Mutating a minibinder against a secreted Brachybacterium protein

The target is a secreted protein from Brachybacterium, possibly just one domain of it: MMVSAGAAHAAGPSDAEGDVSTQGLPQCISARDDAQGDVHVVNNCGSSYRYKVVMAFGPDLSCETVKSGWSHTYDDPYGRFDGIQAC

The starting design is a 78-residue minibinder: PERRLRRLIRRLEEVAKTEPEPARAFEKDMNRVLREIIEAKKRGDEGRAERLTLELIRELERFFRKIERRRRKRMAQQ

The predicted pose of the binder on its target:
Amino acid sequence: MMVSAGAAHAAGPSDAEGDVSTQGLPQCISARDDAQGDVHVVNNCGSSYRYKVVMAFGPDLSCETVKSGWSHTYDDPYGRFDGIQAC
Amino acid sequence: PERRLRRLIRRLEEVAKTEPEPARAFEKDMNRVLREIIEAKKRGDEGRAERLTLELIRELERFFRKIERRRRKRMAQQ
């Protein structure tokens, strides 16, 4: 994946740290993984949203609702964290 | 490297017997990468073919480490 023409795309200044896809979700929903392989999703919006965690080389996780001000943590799911998307 | 990849793919086939959903999901992305390797070889782009092969090896090794880690967790909780 990273061996292809990855150098051809310029990211915005703040987006360089957040190469996380959030297709169909507002920027106030954030997601990241950590060194233990856990995935963290945080809803800093004023509304609830339905989302799923997208994994490369592993199953995507189930569609779930995250309420305003809540967060969800996924314990070391199979694959590599590849973002979140609305469902 | 091609020999190592073939061994790892055979190991994936064995893992699929006990972990079918994770293995099936892995195979979807693996098959896409394998097609890219074939296309790179057809164009004579051996550098790209090698890079993709090494990347797939790394992903397979990562996947097997996670399989083993989760098996140990299940055994420790019994």

None of these binders has been made or tested, so every structure and binding effect here is a prediction.

The first step is E55P/K66Y/R70I, which computes as strongly negative for binding against the starting design. The variant can't be placed reliably on the target. In the starting binder, Lys66 and Arg70 reach from helix 3 to the target's loop from Asp75 to Gly79, making backbone hydrogen bonds that the new side chains are ill suited to replace. Proline at 55 could also distort the helix, so there are several suspects.

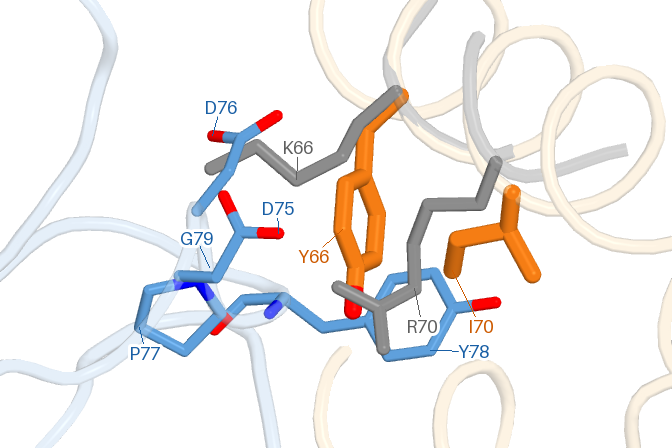
K66Y and R70I laid onto the earlier pose by target residues Asp75 to Gly79, with old side chains gray, new ones orange and the target blue. Here and below, any dashes link polar atoms that lie close in one sampled model; the description keeps to bonds found in a majority of the models.

Against the running best, still the starting design, R62K is predicted to leave binding about the same. The binder's Arg62 only grazes the target's Arg80, and lysine makes no lasting contact, so there seems little to lose. Arg62 stays.

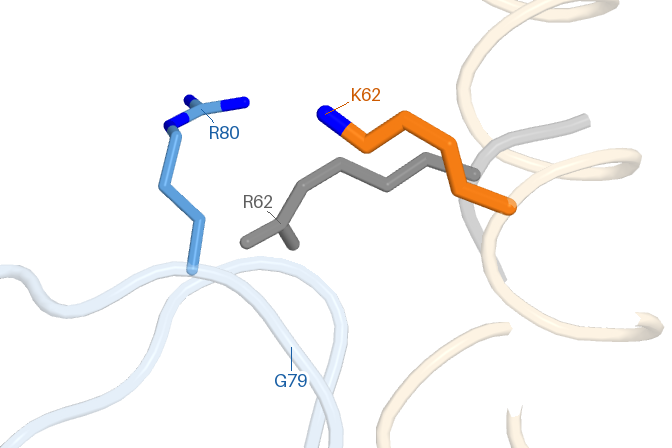
R62K near the target's Gly79 and Arg80.

If you make K66Y alone, predicted binding goes far down, again with no dependable placement on the target. The binder's Lys66 forms a salt bridge with the target's Asp76, donates hydrogen bonds to the backbone of Pro77 and Gly79, and lies against Tyr78. Tyrosine is rigid and uncharged, and probably can't do these jobs. This mutation alone is enough to cause a drop like the first step's.

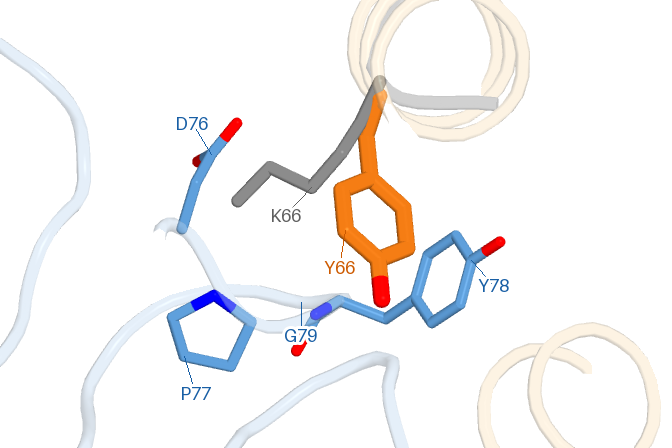
K66Y laid onto the earlier pose by the target's Asp76, Pro77, Tyr78 and Gly79.

So here's the deal with E59A/R70L/R74N: it is predicted to bind worse. The binder's Ala59 still touches the target's Phe57 but loses the salt bridge to Arg80. Leu70 stays against the target's Tyr78 but gives up the backbone hydrogen bonds to Asp75 and Asp76, while Asn74 loses only a faint touch on Tyr78. The missing polar contacts are the likely cost.

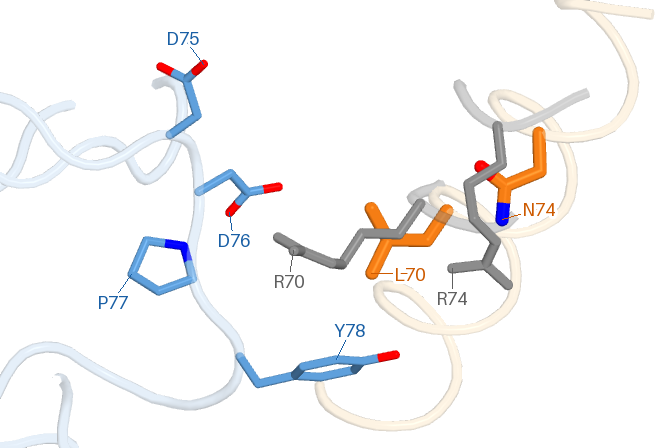
R70L and R74N near target residues Asp75 to Tyr78.

Given R70H, the model expects improved binding, and this becomes the running best. The binder's His70 drops the hydrogen bond to the target's Asp75 backbone, keeps the one to Asp76, and rests against both Asp76 and Tyr78. The binder's Glu59 also settles against the target's Arg80. A compact ring that can donate a hydrogen bond may fit this loop better than a long, flexible arginine.

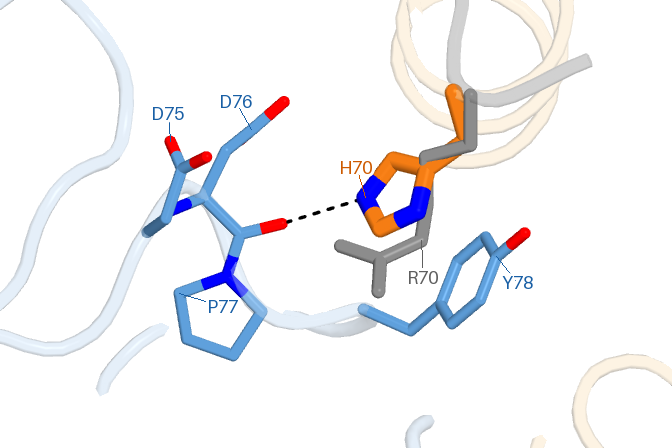
R70H beside target residues Asp75 to Tyr78.

Computed against the new running best, P22G/E55I/K73L is negative for binding. The binder's Pro22, in helix 2, sits against the target's Tyr78, whereas glycine merely brushes the target's Pro59. Leu73 loses the salt bridge to the target's Asp75, and position 55 has no stable contact either way. Either loss could matter, and a new contact from the binder's Glu21 to Pro59 doesn't appear to compensate.

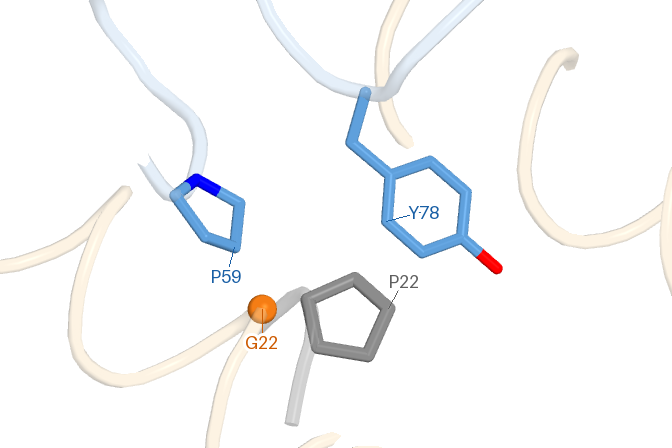
P22G near the target's Pro59 and Tyr78.

Against the running best, D29L/E59D/K73T is predicted to make a far poorer binder, one with no trustworthy position on the target. Leucine can't reproduce the hydrogen bond from the binder's Asp29 to the target's Phe57 backbone. Threonine lacks the charge that pairs Lys73 with the target's Asp75, and aspartate shortens the reach to Arg80. The blame can't be divided.

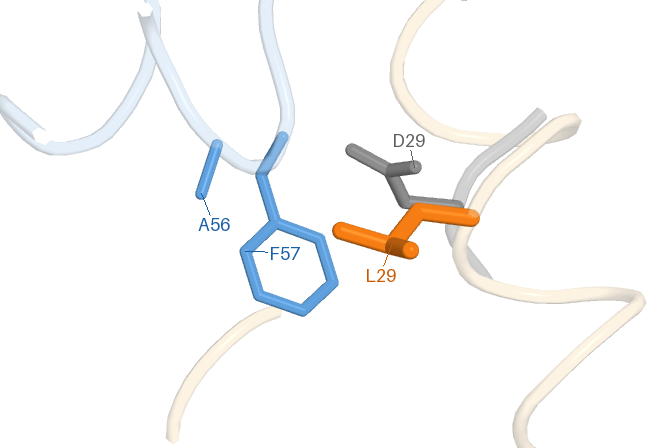
D29L by the target's Ala56 and Phe57.

If you make D29P/E59K/I67V, predicted binding goes down. The binder's Pro29 touches the target's Phe57 without the hydrogen bond, and may strain helix 2. Lys59 swaps the salt bridge to the target's Arg80 for a like charge, while Val67 keeps isoleucine's contact with Tyr78. The binder's Leu56 also leaves Phe57, though its Glu21 and Phe63 gain contacts. The lost polar pairings again look like the main cost.

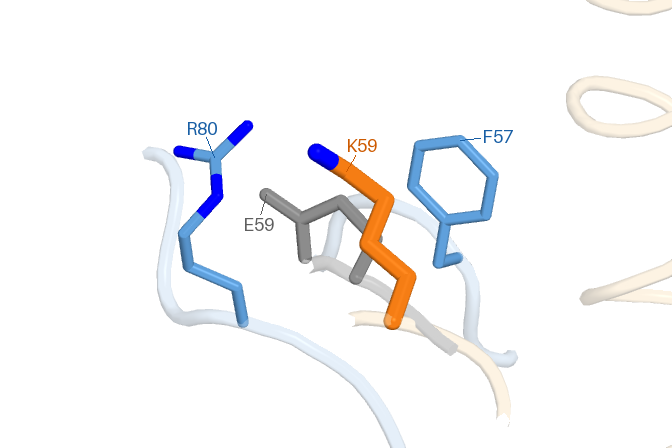
E59K near the target's Phe57 and Arg80.

Here's the deal with R4K/R35K/H70R: the prediction is weaker binding. Binder positions 4 and 35 make no sustained target contact before or after. The restored Arg70 keeps the hydrogen bond to the target's Asp76 backbone and the contact with Tyr78, but no longer nestles against Asp76. That fits the earlier preference for histidine, although the other mutations could contribute.

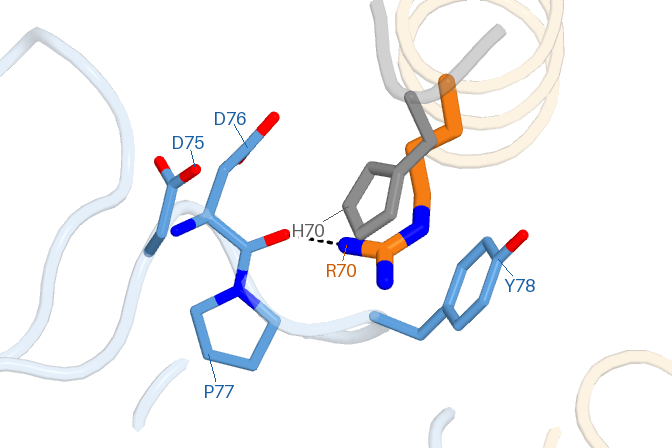
H70R beside target residues Asp75 to Tyr78.

Given E59D alone, the model expects diminished binding. The binder's Asp59, in helix 3, keeps the salt bridge to the target's Arg80 and still touches Phe57, but no longer lies snugly along Arg80. Being one carbon shorter may give a looser fit in this setting, and Glu59 stays.

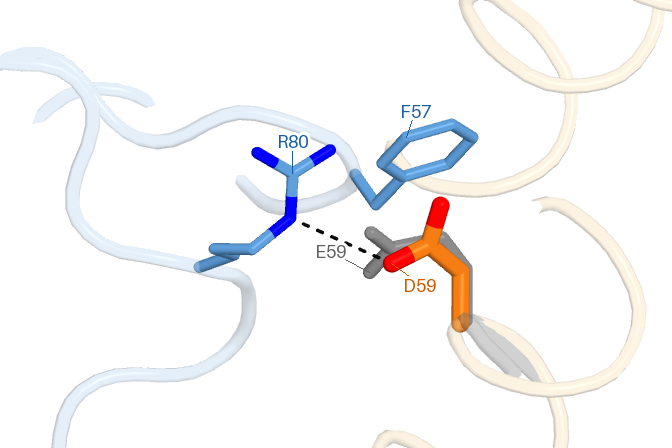
E59D with the target's Phe57 and Arg80.

R62K returns, now alongside His70, and computes as flat for binding. The binder's Arg62 only skims the target's Gly79 and Arg80, and lysine loses even that. Elsewhere, the binder's Lys66 gains contact with Pro77, its Leu56 leaves Phe57, and its Glu59 fits less closely against Arg80. Such small shifts can evidently occur without a net cost, and Arg62 is kept.

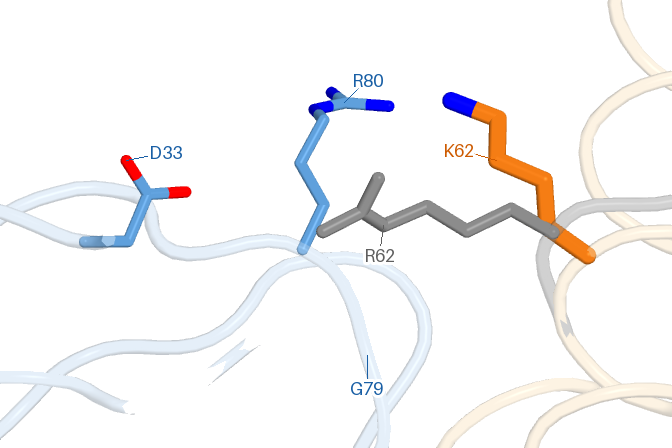
R62K with the target's Asp33, Gly79 and Arg80.

Against the running best, M30Q is predicted to leave binding essentially unchanged. Methionine and glutamine at this helix 2 position both just graze the target's Phe57, which suggests a tolerant spot at the rim. The binder's Val33 gains contact with Phe57 to no evident benefit, and Met30 stays.

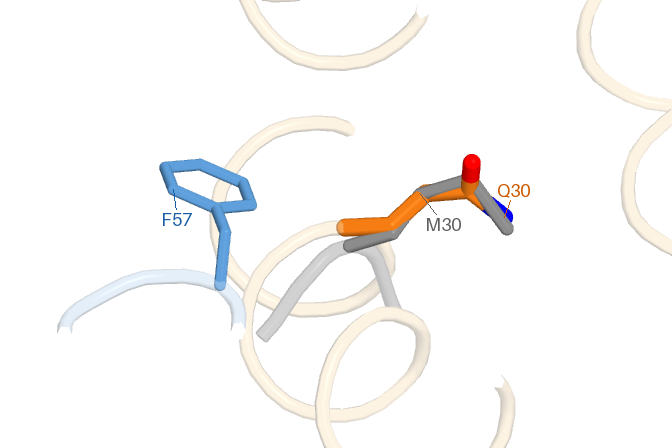
M30Q near the target's Phe57.

If you make E59S, modelled binding goes down. The binder's Ser59 still touches the target's Phe57 but, being short and neutral, loses Arg80 altogether. This supports a role for negative charge here, though the aspartate result shows that charge isn't the whole story.

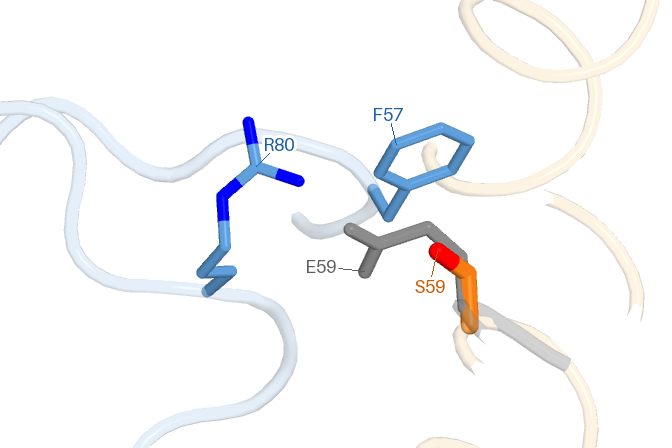
E59S with the target's Phe57 and Arg80.

So here's the deal with E55T: it is expected to bind about the same. Neither side chain at this helix 3 position holds a contact with the target, which probably explains the indifference. Glu55 remains.

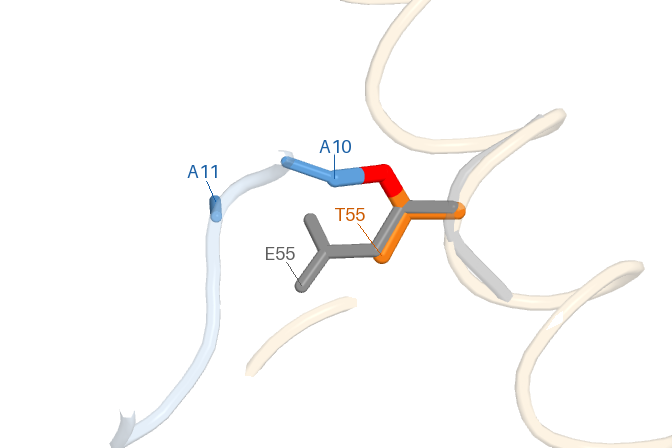
E55T near the target's Ala10 and Ala11, with the old binder laid onto the new pose.

Given K66R, the model expects diminished binding. The binder's Arg66 keeps the salt bridge to the target's Asp76, the backbone hydrogen bonds to Pro77 and Gly79, and the contact with Tyr78. The binder's Glu59 loosens against Arg80, but that also happened harmlessly with R62K. The contacts don't explain this result, though arginine's bulkier tip may fit the loop less well.

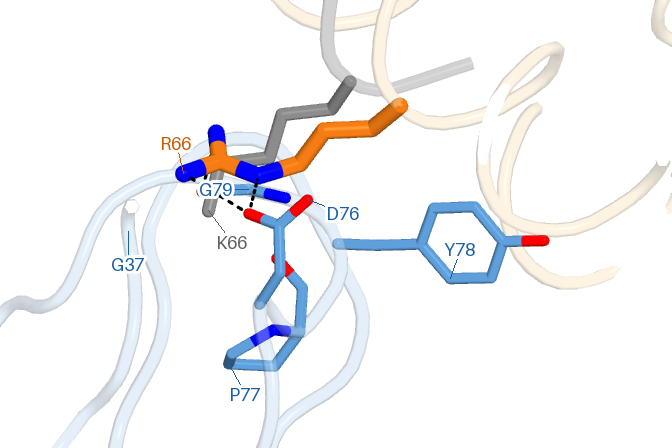
K66R among the target's Gly37 and Asp76 to Gly79.

Computed against the running best, A25L is positive for binding, and it is carried forward. From helix 2, both alanine and leucine meet the target's Gly58 and Pro59, but the larger side chain plausibly covers more of that nonpolar surface. The binder's Glu55 also gains a salt bridge to the target's Arg80, while its Lys66 loses the hydrogen bond to Gly79, so the benefit may not be purely local.

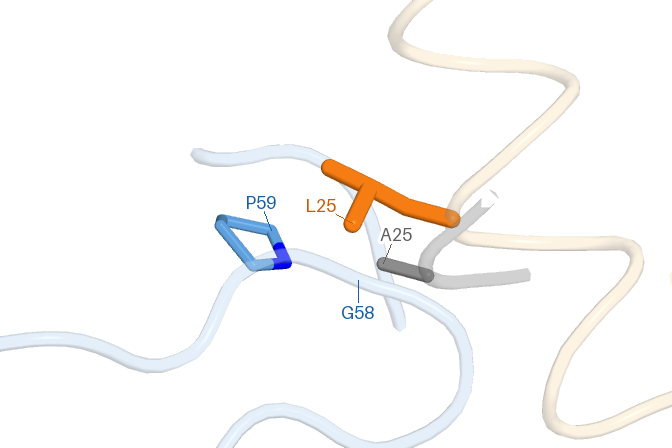
A25L against the target's Gly58 and Pro59.

Against the running best, which now has Leu25 and His70, R3E/R32K/E59D is predicted to make a better binder, and all three mutations are kept. Binder positions 3 and 32 have no persistent target contact. Asp59 this time keeps both the salt bridge and the close fit with the target's Arg80, along with Phe57. The binder's Glu55 loses its bridge to Arg80, and its Arg62 moves near that like charge. The contacts don't account for the gain, and since E59D alone was unfavorable earlier, the accompanying mutations or Leu25 may matter.

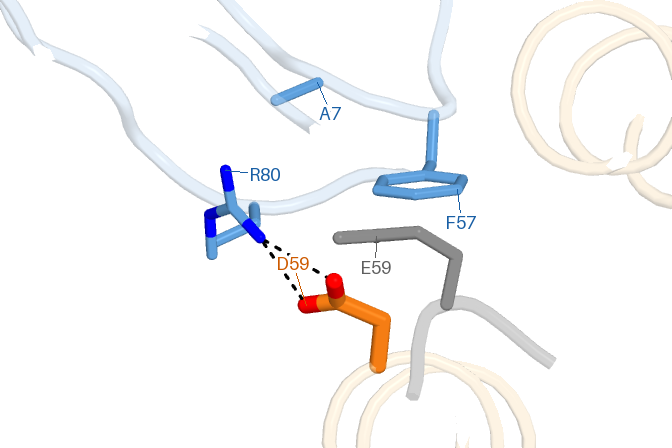
E59D with the target's Ala7, Phe57 and Arg80.

The best design overall carries R3E/A25L/R32K/E59D/R70H. It is predicted to bind far better than the start, with a confidently modelled interface.

Its sequence is: PEERLRRLIRRLEEVAKTEPEPARLFEKDMNKVLREIIEAKKRGDEGRAERLTLELIRDLERFFRKIERHRRKRMAQQ

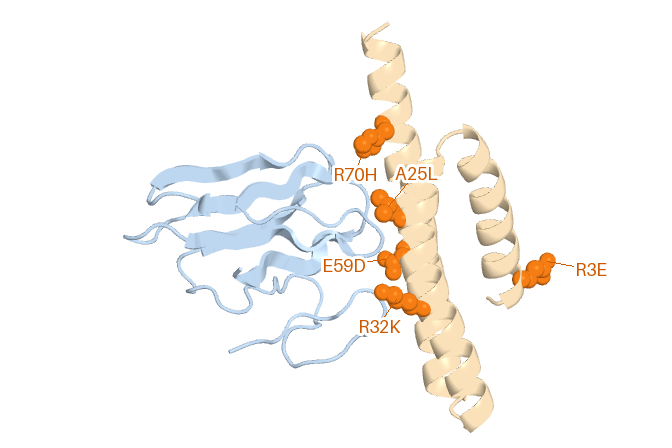
The final complex, with the target pale blue, the binder pale orange and side chains that differ from the start as orange spheres.

The predictions favor a binder that covers two exposed aromatic rings on the target and satisfies the polar groups around them. The target's Phe57 is met by the binder's Phe26, Val33 and Leu56, with Asp29 hydrogen bonding to its backbone. Next door, the target's Gly58 and Pro59 prefer leucine to alanine at binder position 25. The other ring, the target's Tyr78, is surrounded by the binder's Pro22, Lys66, Ile67 and His70.

Along the target's Asp75 and Asp76, the predictions favor positive charges and hydrogen bond donors: lysine specifically at binder position 66, histidine over arginine at 70, and the retained Arg69 and Lys73. The target's Arg80 calls for an acid at binder position 59, with glutamate or aspartate preferred depending on the rest of the sequence. Binder positions 30, 55 and 62 tolerate the mild swaps tried alone. The changes to avoid are tyrosine or arginine at 66 and loss of the acid at 59. Prolines within the helices and removal of the polar groups at 29, 70 or 73 also look risky, though these appear only in combinations.